Q: A tryptophan on a helix sits amid the site this nanobody covers on UPF0102 protein H0V37_12495, from the Terrabacteria group.

The target sequence is: MATARPSTDFGRHGEDLARTFLESLGYGFIARNWHCRAGEIDLIMRDGTEIVFVEVKTRHGERAGRAEDAVSRSKSRKLLAAGEWYIMKHPENHDVIWRCDLVAITVSPGRRPDIAHFVNAIVTG

The starting nanobody is: QLQLVESGGGLVQAGGSMRLSCAASRNTALMVVGWHRQAPGKQRELVAKIFEELTDYADSVKGRFTISRDNTKNTVYLQMNSLKVEDTAVYYCAARLTNSQWSYWGQGTQVTVSS

The two are predicted to dock like this:
Amino acid sequence: MATARPSTDFGRHGEDLARTFLESLGYGFIARNWHCRAGEIDLIMRDGTEIVFVEVKTRHGERAGRAEDAVSRSKSRKLLAAGEWYIMKHPENHDVIWRCDLVAITVSPGRRPDIAHFVNAIVTG
Amino acid sequence: QLQLVESGGGLVQAGGSMRLSCAASRNTALMVVGWHRQAPGKQRELVAKIFEELTDYADSVKGRFTISRDNTKNTVYLQMNSLKVEDTAVYYCAARLTNSQWSYWGQGTQVTVSS
């Protein structure tokens, strides 16, 4: 039985940072860790009249700036499908405008988190 | 690139039933397909949509209309039961990718419900 709270606490911390950051921009919180058959959505926010599905990527320390912050085509399709599932299961959103954002967070001991927000970064090709 | 052709419209008496078909020129299984309608003098409205096994309906048609799909025929259907005069409109089939605007449209089929 595990006695520590390692990677799950780290991931939850990153999602909390992303939520707080987006709220500071005026976004409203809707839900977190939403699951469906098509996939999972880390964070669901509202930006005015738009619903925003957020992919949160959290990592330790800094690595050389790489395209690894980009979301793979496979992950992008899963998030977009999961977004459509959310809209379909919440009929109050019958004809709402929505998008998918990426929030990348780098956490280093003794330093403030580095947060990068990529608006509408996950789109159909 | 994607063509949608509606069929099945016509004249029906109130309380009757009708099924509309939307034949696609290629597979739409990974798309959202929807039926829209436009009554005279009114704005076009989304009536029903289907994505994978999920469906959604406008409040005005819940319980009376059913959207379904046959992927072997690349066809989406709208079964309309308990029709009312207020259902009279031109019905359009439309399709979009997820996170996109409705970008593929059929030419429409007239449904007229007489009292």

How are its mutants judged?

A: Every effect comes from comparing predicted interfaces, so structures and outcomes alike are computed, not measured. Each mutant is compared with the parent sequence, the best so far, which only an improvement replaces. Numbering is sequential along each chain, without an antibody scheme.

Q: The binder's Arg96, in CDR3, forms a salt bridge with target Glu84. What does p.Arg96Leu do?

A: Predicted affinity falls. Leucine makes no lasting contact, and the missing charge pair probably explains the loss.

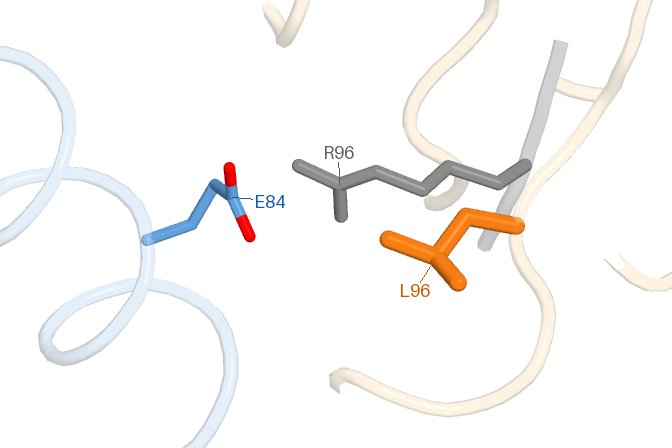
The change p.Arg96Leu beside target Glu84, with the old side chain gray, the new one orange and target residues blue. The close-ups each come from a single predicted structure, whose polar contacts are dashed; the text follows the consensus of the predictions, so the two can differ.

Q: What about p.Ser100Gly, where the CDR3 serine hydrogen-bonds to target Thr124?

A: This mutant is predicted to bind more tightly and becomes the parent sequence. Glycine has no stable contact, so the contacts don't explain the gain.

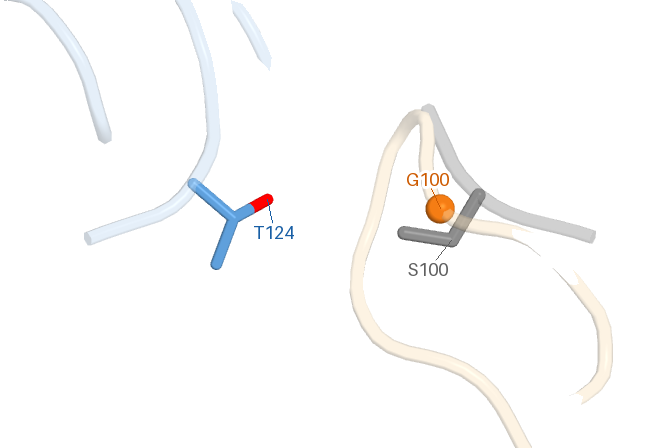
The change p.Ser100Gly near target Thr124.

Q: In CDR2, Glu53 pairs with target Arg37 and rests against target Trp85. How does p.Glu53Trp fare?

A: Predicted affinity decreases sharply. Tryptophan touches both residues, but the salt bridge disappears, as does that of binder Glu52. The bulky ring may unsettle its neighbours.

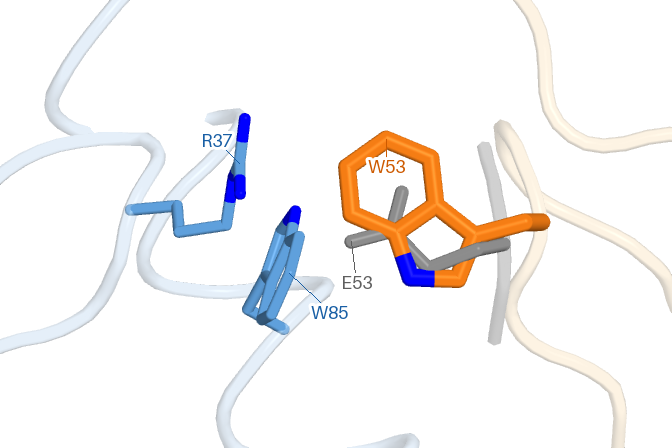
The change p.Glu53Trp with target Arg37 and Trp85.

Q: Back at the arginine paired with target Glu84, what follows from p.Arg96His?

A: It is expected to reduce affinity. Histidine only grazes Glu84, probably being too short and too seldom charged to replace arginine.

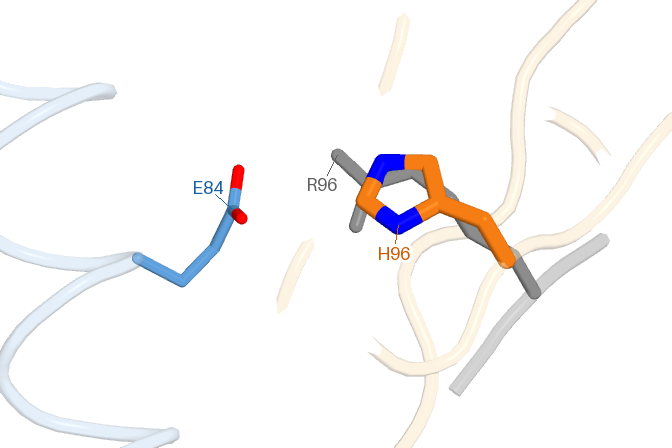
The change p.Arg96His beside target Glu84.

Q: Val32, in CDR1, lies against target Glu84. What happens with p.Val32His?

A: The predicted effect is strongly negative. The mutant cannot be placed reliably on the target, so crowding by the larger ring is only a guess.

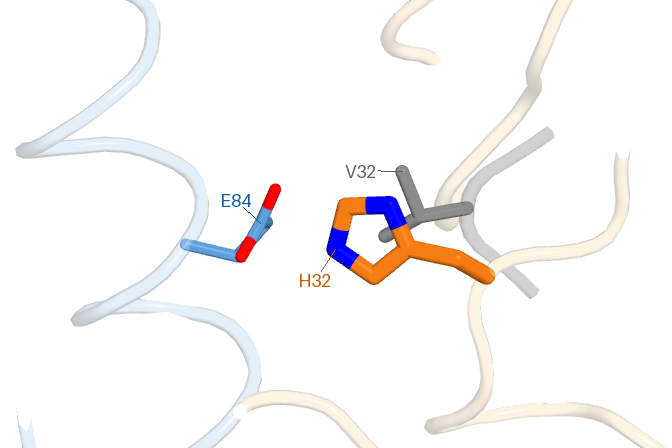
The change p.Val32His near target Glu84.

Q: And p.Glu53Asp, shortening the side chain that meets target Arg37 and Trp85?

A: Predicted affinity holds steady, and the parent sequence stays. Aspartate keeps the salt bridge but leaves Trp85, suggesting that this contact is dispensable.

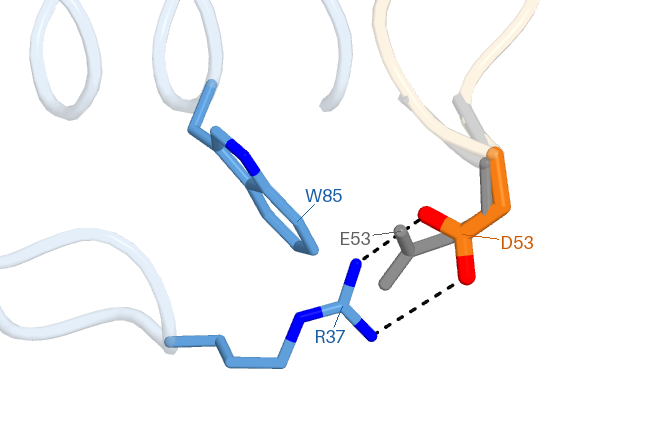
The change p.Glu53Asp with target Arg37 and Trp85.

Q: Thr98, in CDR3, leans on target Leu80. What does p.Thr98Pro bring?

A: Predicted affinity rises, and the change is kept. Proline touches target Leu80 and Ala81, and its backbone hydrogen-bonds to target Thr124. Binder Asn99 gains hydrogen bonds to target Glu84 and Trp98, although framework Leu46 leaves target His94. The rigid, nonpolar ring may hold the loop in a shape that suits the helix.

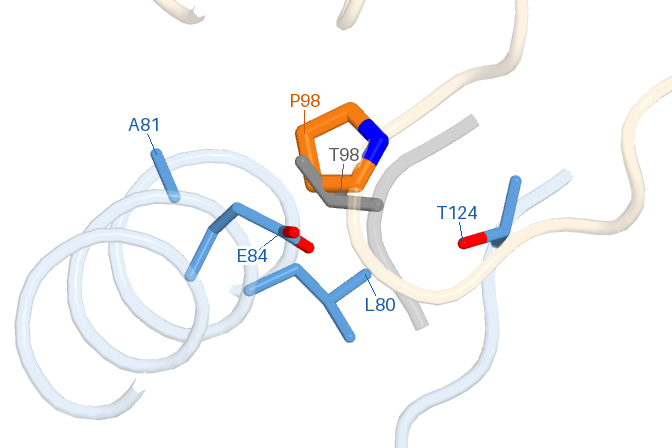
The change p.Thr98Pro among target Leu80, Ala81, Glu84 and Thr124.

Q: How about p.Arg96Tyr, at the salt bridge to target Glu84?

A: The mutant is predicted to bind more weakly. Tyrosine touches Glu84 and hydrogen-bonds to it, while binder Asn99 loses its new bonds. A neutral hydrogen bond seems a poor substitute for the charge pair.

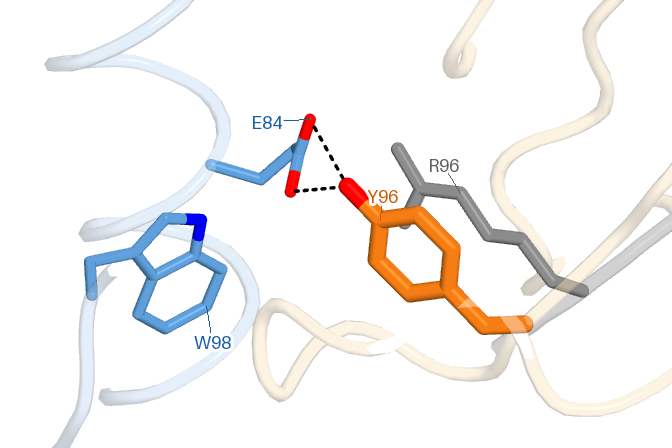
The change p.Arg96Tyr with target Glu84 and Trp98.

Q: With p.Glu53Asn, an amide replaces the acid paired with target Arg37. What results?

A: Predicted affinity is about the same, so glutamate stays. Asparagine hydrogen-bonds to Arg37, which suggests that charge is optional here.

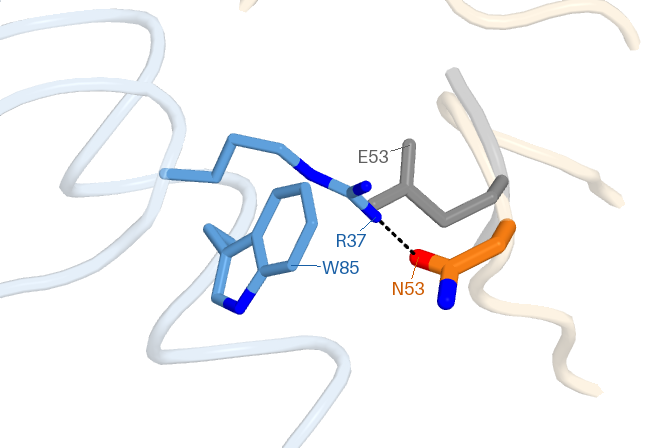
The change p.Glu53Asn with target Arg37 and Trp85.

Q: Thr55, in CDR2, just brushes target Met88. What of p.Thr55Met?

A: The predicted effect is neutral. Methionine also makes only glancing contact, so this position probably contributes little.

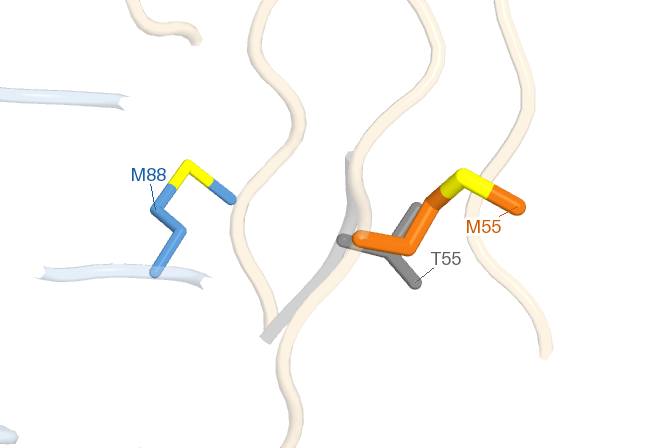
The change p.Thr55Met near target Met88.

Q: What does p.Glu53Gln do where glutamate meets target Arg37 and Trp85?

A: Predicted affinity hardly moves. Glutamine stays against Trp85, though binder positions 52 and 53 both lose their salt bridges. That points to bulk, more than lost charge, as tryptophan's problem here.

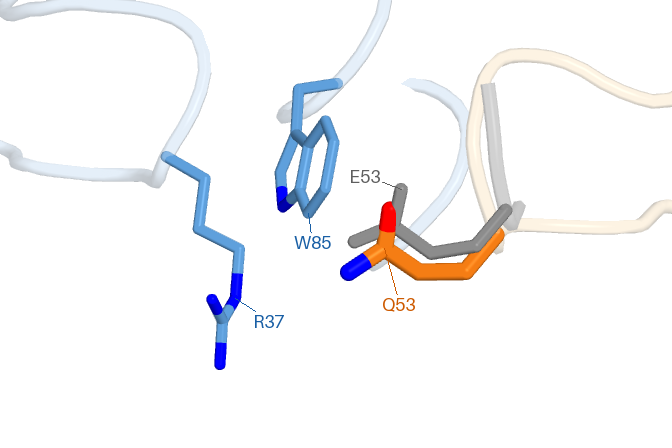
The change p.Glu53Gln with target Arg37 and Trp85.

Q: Binder Pro98 contacts target Leu80, Ala81 and Thr124. How does p.Pro98Asp compare?

A: Predicted affinity falls steeply. Aspartate hydrogen-bonds to Thr124 and touches target Val123, but abandons Leu80 and Ala81. A charge probably suits that nonpolar patch poorly.

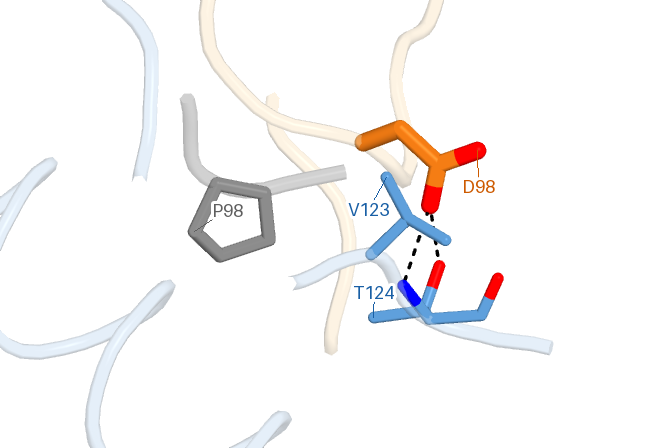
The change p.Pro98Asp near target Val123 and Thr124, with the old binder laid onto the new pose.

Q: Lys49, in CDR2, lies along target Met88. And p.Lys49Tyr?

A: It is expected to leave affinity much as it is. Tyrosine also meets Met88, its ring apparently serving as well as lysine's carbon chain.

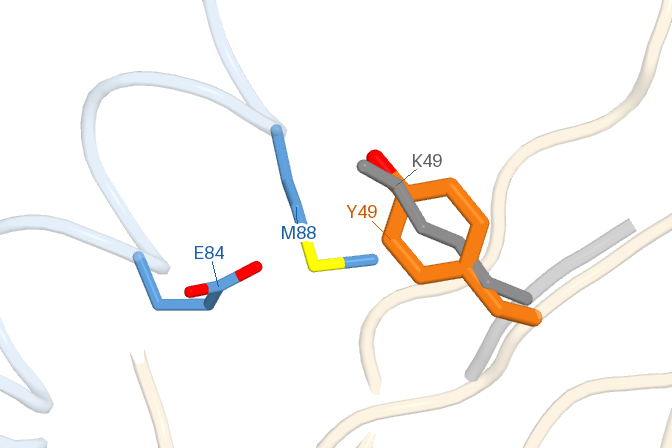
The change p.Lys49Tyr with target Glu84 and Met88.

Q: Leu54, also in CDR2, sits against target Trp85, Met88 and Lys89. What comes of p.Leu54Trp?

A: Predicted affinity decreases. Tryptophan touches the same residues, so the contacts give no clear reason; its size may make for a poorer fit.

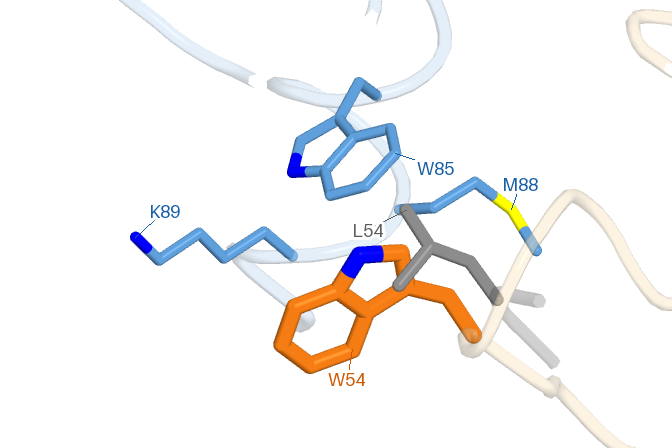
The change p.Leu54Trp among target Trp85, Met88 and Lys89.

Q: What about p.Pro98Lys, at the proline touching target Leu80, Ala81 and Thr124?

A: This mutant is predicted to bind far more weakly. Lysine merely skims Thr124, and binder Asn99 loses its backbone bond to target Glu84, as it does with aspartate. Either charge appears to disturb the loop's seating.

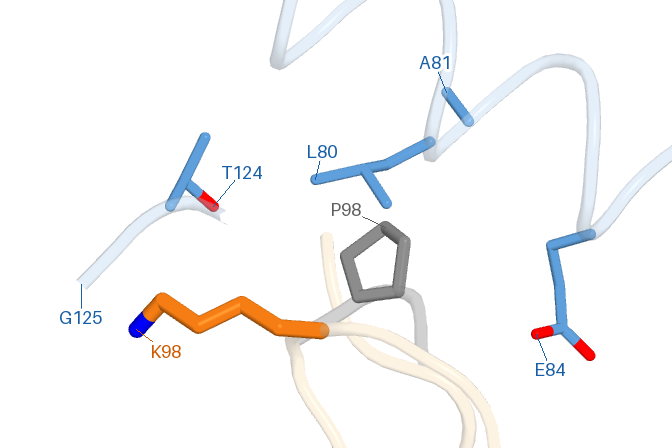
The change p.Pro98Lys with target Leu80, Ala81, Glu84 and Thr124.

Q: Glu52, in CDR2, forms a salt bridge with target Arg37 and both touches and hydrogen-bonds to target Trp85. What does p.Glu52Trp do?

A: It is expected to enhance affinity and joins the parent sequence. Tryptophan lies against target Arg37, Ala38 and Trp85, while binder Pro98 gains contact with target Glu84. The broad ring probably buries enough surface to outweigh the lost polar bonds.

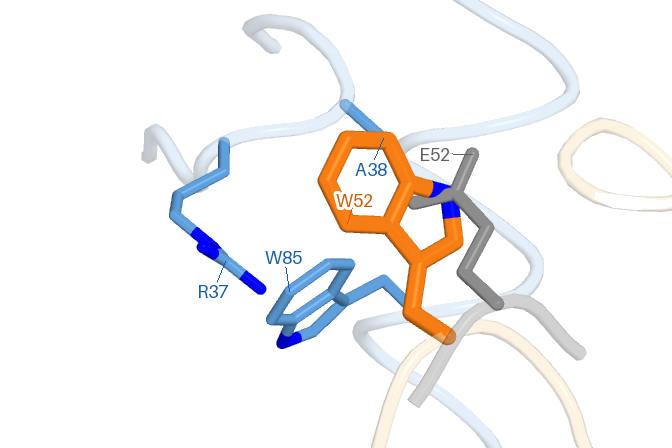
The change p.Glu52Trp among target Arg37, Ala38 and Trp85.

Q: Binder Pro98 now rests on target Leu80, Ala81 and Glu84 and bonds to target Thr124. How does p.Pro98Ala fare?

A: The predicted effect is negative. Alanine keeps Leu80 and the backbone bond but misses Ala81 and Glu84, suggesting that proline's ring supplies useful surface and perhaps stiffness.

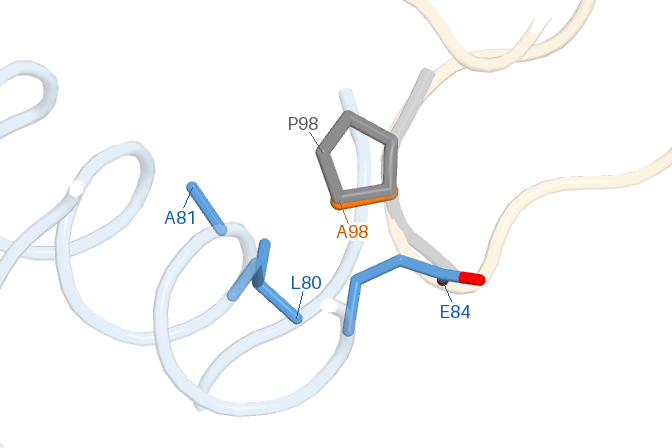
The change p.Pro98Ala with target Leu80, Ala81 and Glu84.

Q: Asp56, in CDR2, hydrogen-bonds to target His94. What happens with p.Asp56Leu?

A: Predicted affinity is essentially unchanged, and aspartate stays. Leucine rests against His94, apparently trading the hydrogen bond for contact of similar value.

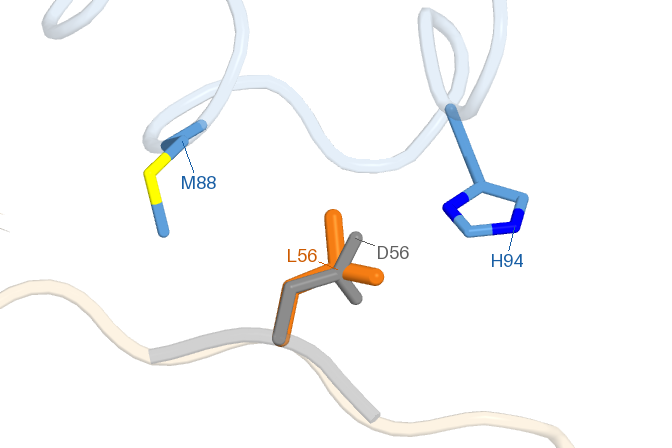
The change p.Asp56Leu near target Met88 and His94.

Q: Which design ranks highest overall?

A: The one carrying p.Ser100Gly, p.Thr98Pro and p.Glu52Trp, which has a confidently modelled interface and is predicted to bind far more tightly than the start.

Its sequence is: QLQLVESGGGLVQAGGSMRLSCAASRNTALMVVGWHRQAPGKQRELVAKIFWELTDYADSVKGRFTISRDNTKNTVYLQMNSLKVEDTAVYYCAARLPNGQWSYWGQGTQVTVSS

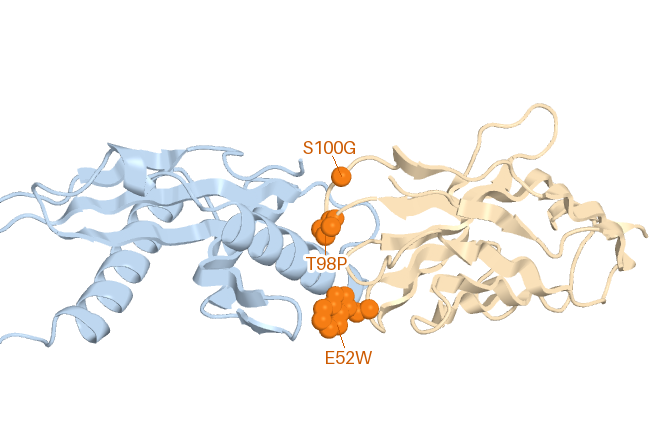
The final complex, with the target pale blue, the binder pale orange and side chains that differ from the start as orange spheres.

Q: So what does this target want from a binder?

A: The predictions favor close coverage of the target's helical face from Leu80 to Met88. In CDR2, that means a broad aromatic ring at 52 against target Trp85 and Arg37, and leucine in preference to tryptophan at 54. Binder Phe51 also spans the helix, though no mutant tests it. In CDR3, they favor arginine at 96 to pair with target Glu84, proline at 98 against target Leu80 and Ala81, and glycine over serine at 100.

Binder positions 49, 55 and 56 tolerate the replacements tried, and 53 accepts acids or amides. The predictions argue against tryptophan at 53, histidine in place of the small valine at 32, either charge at 98, and giving up the salt bridge at 96.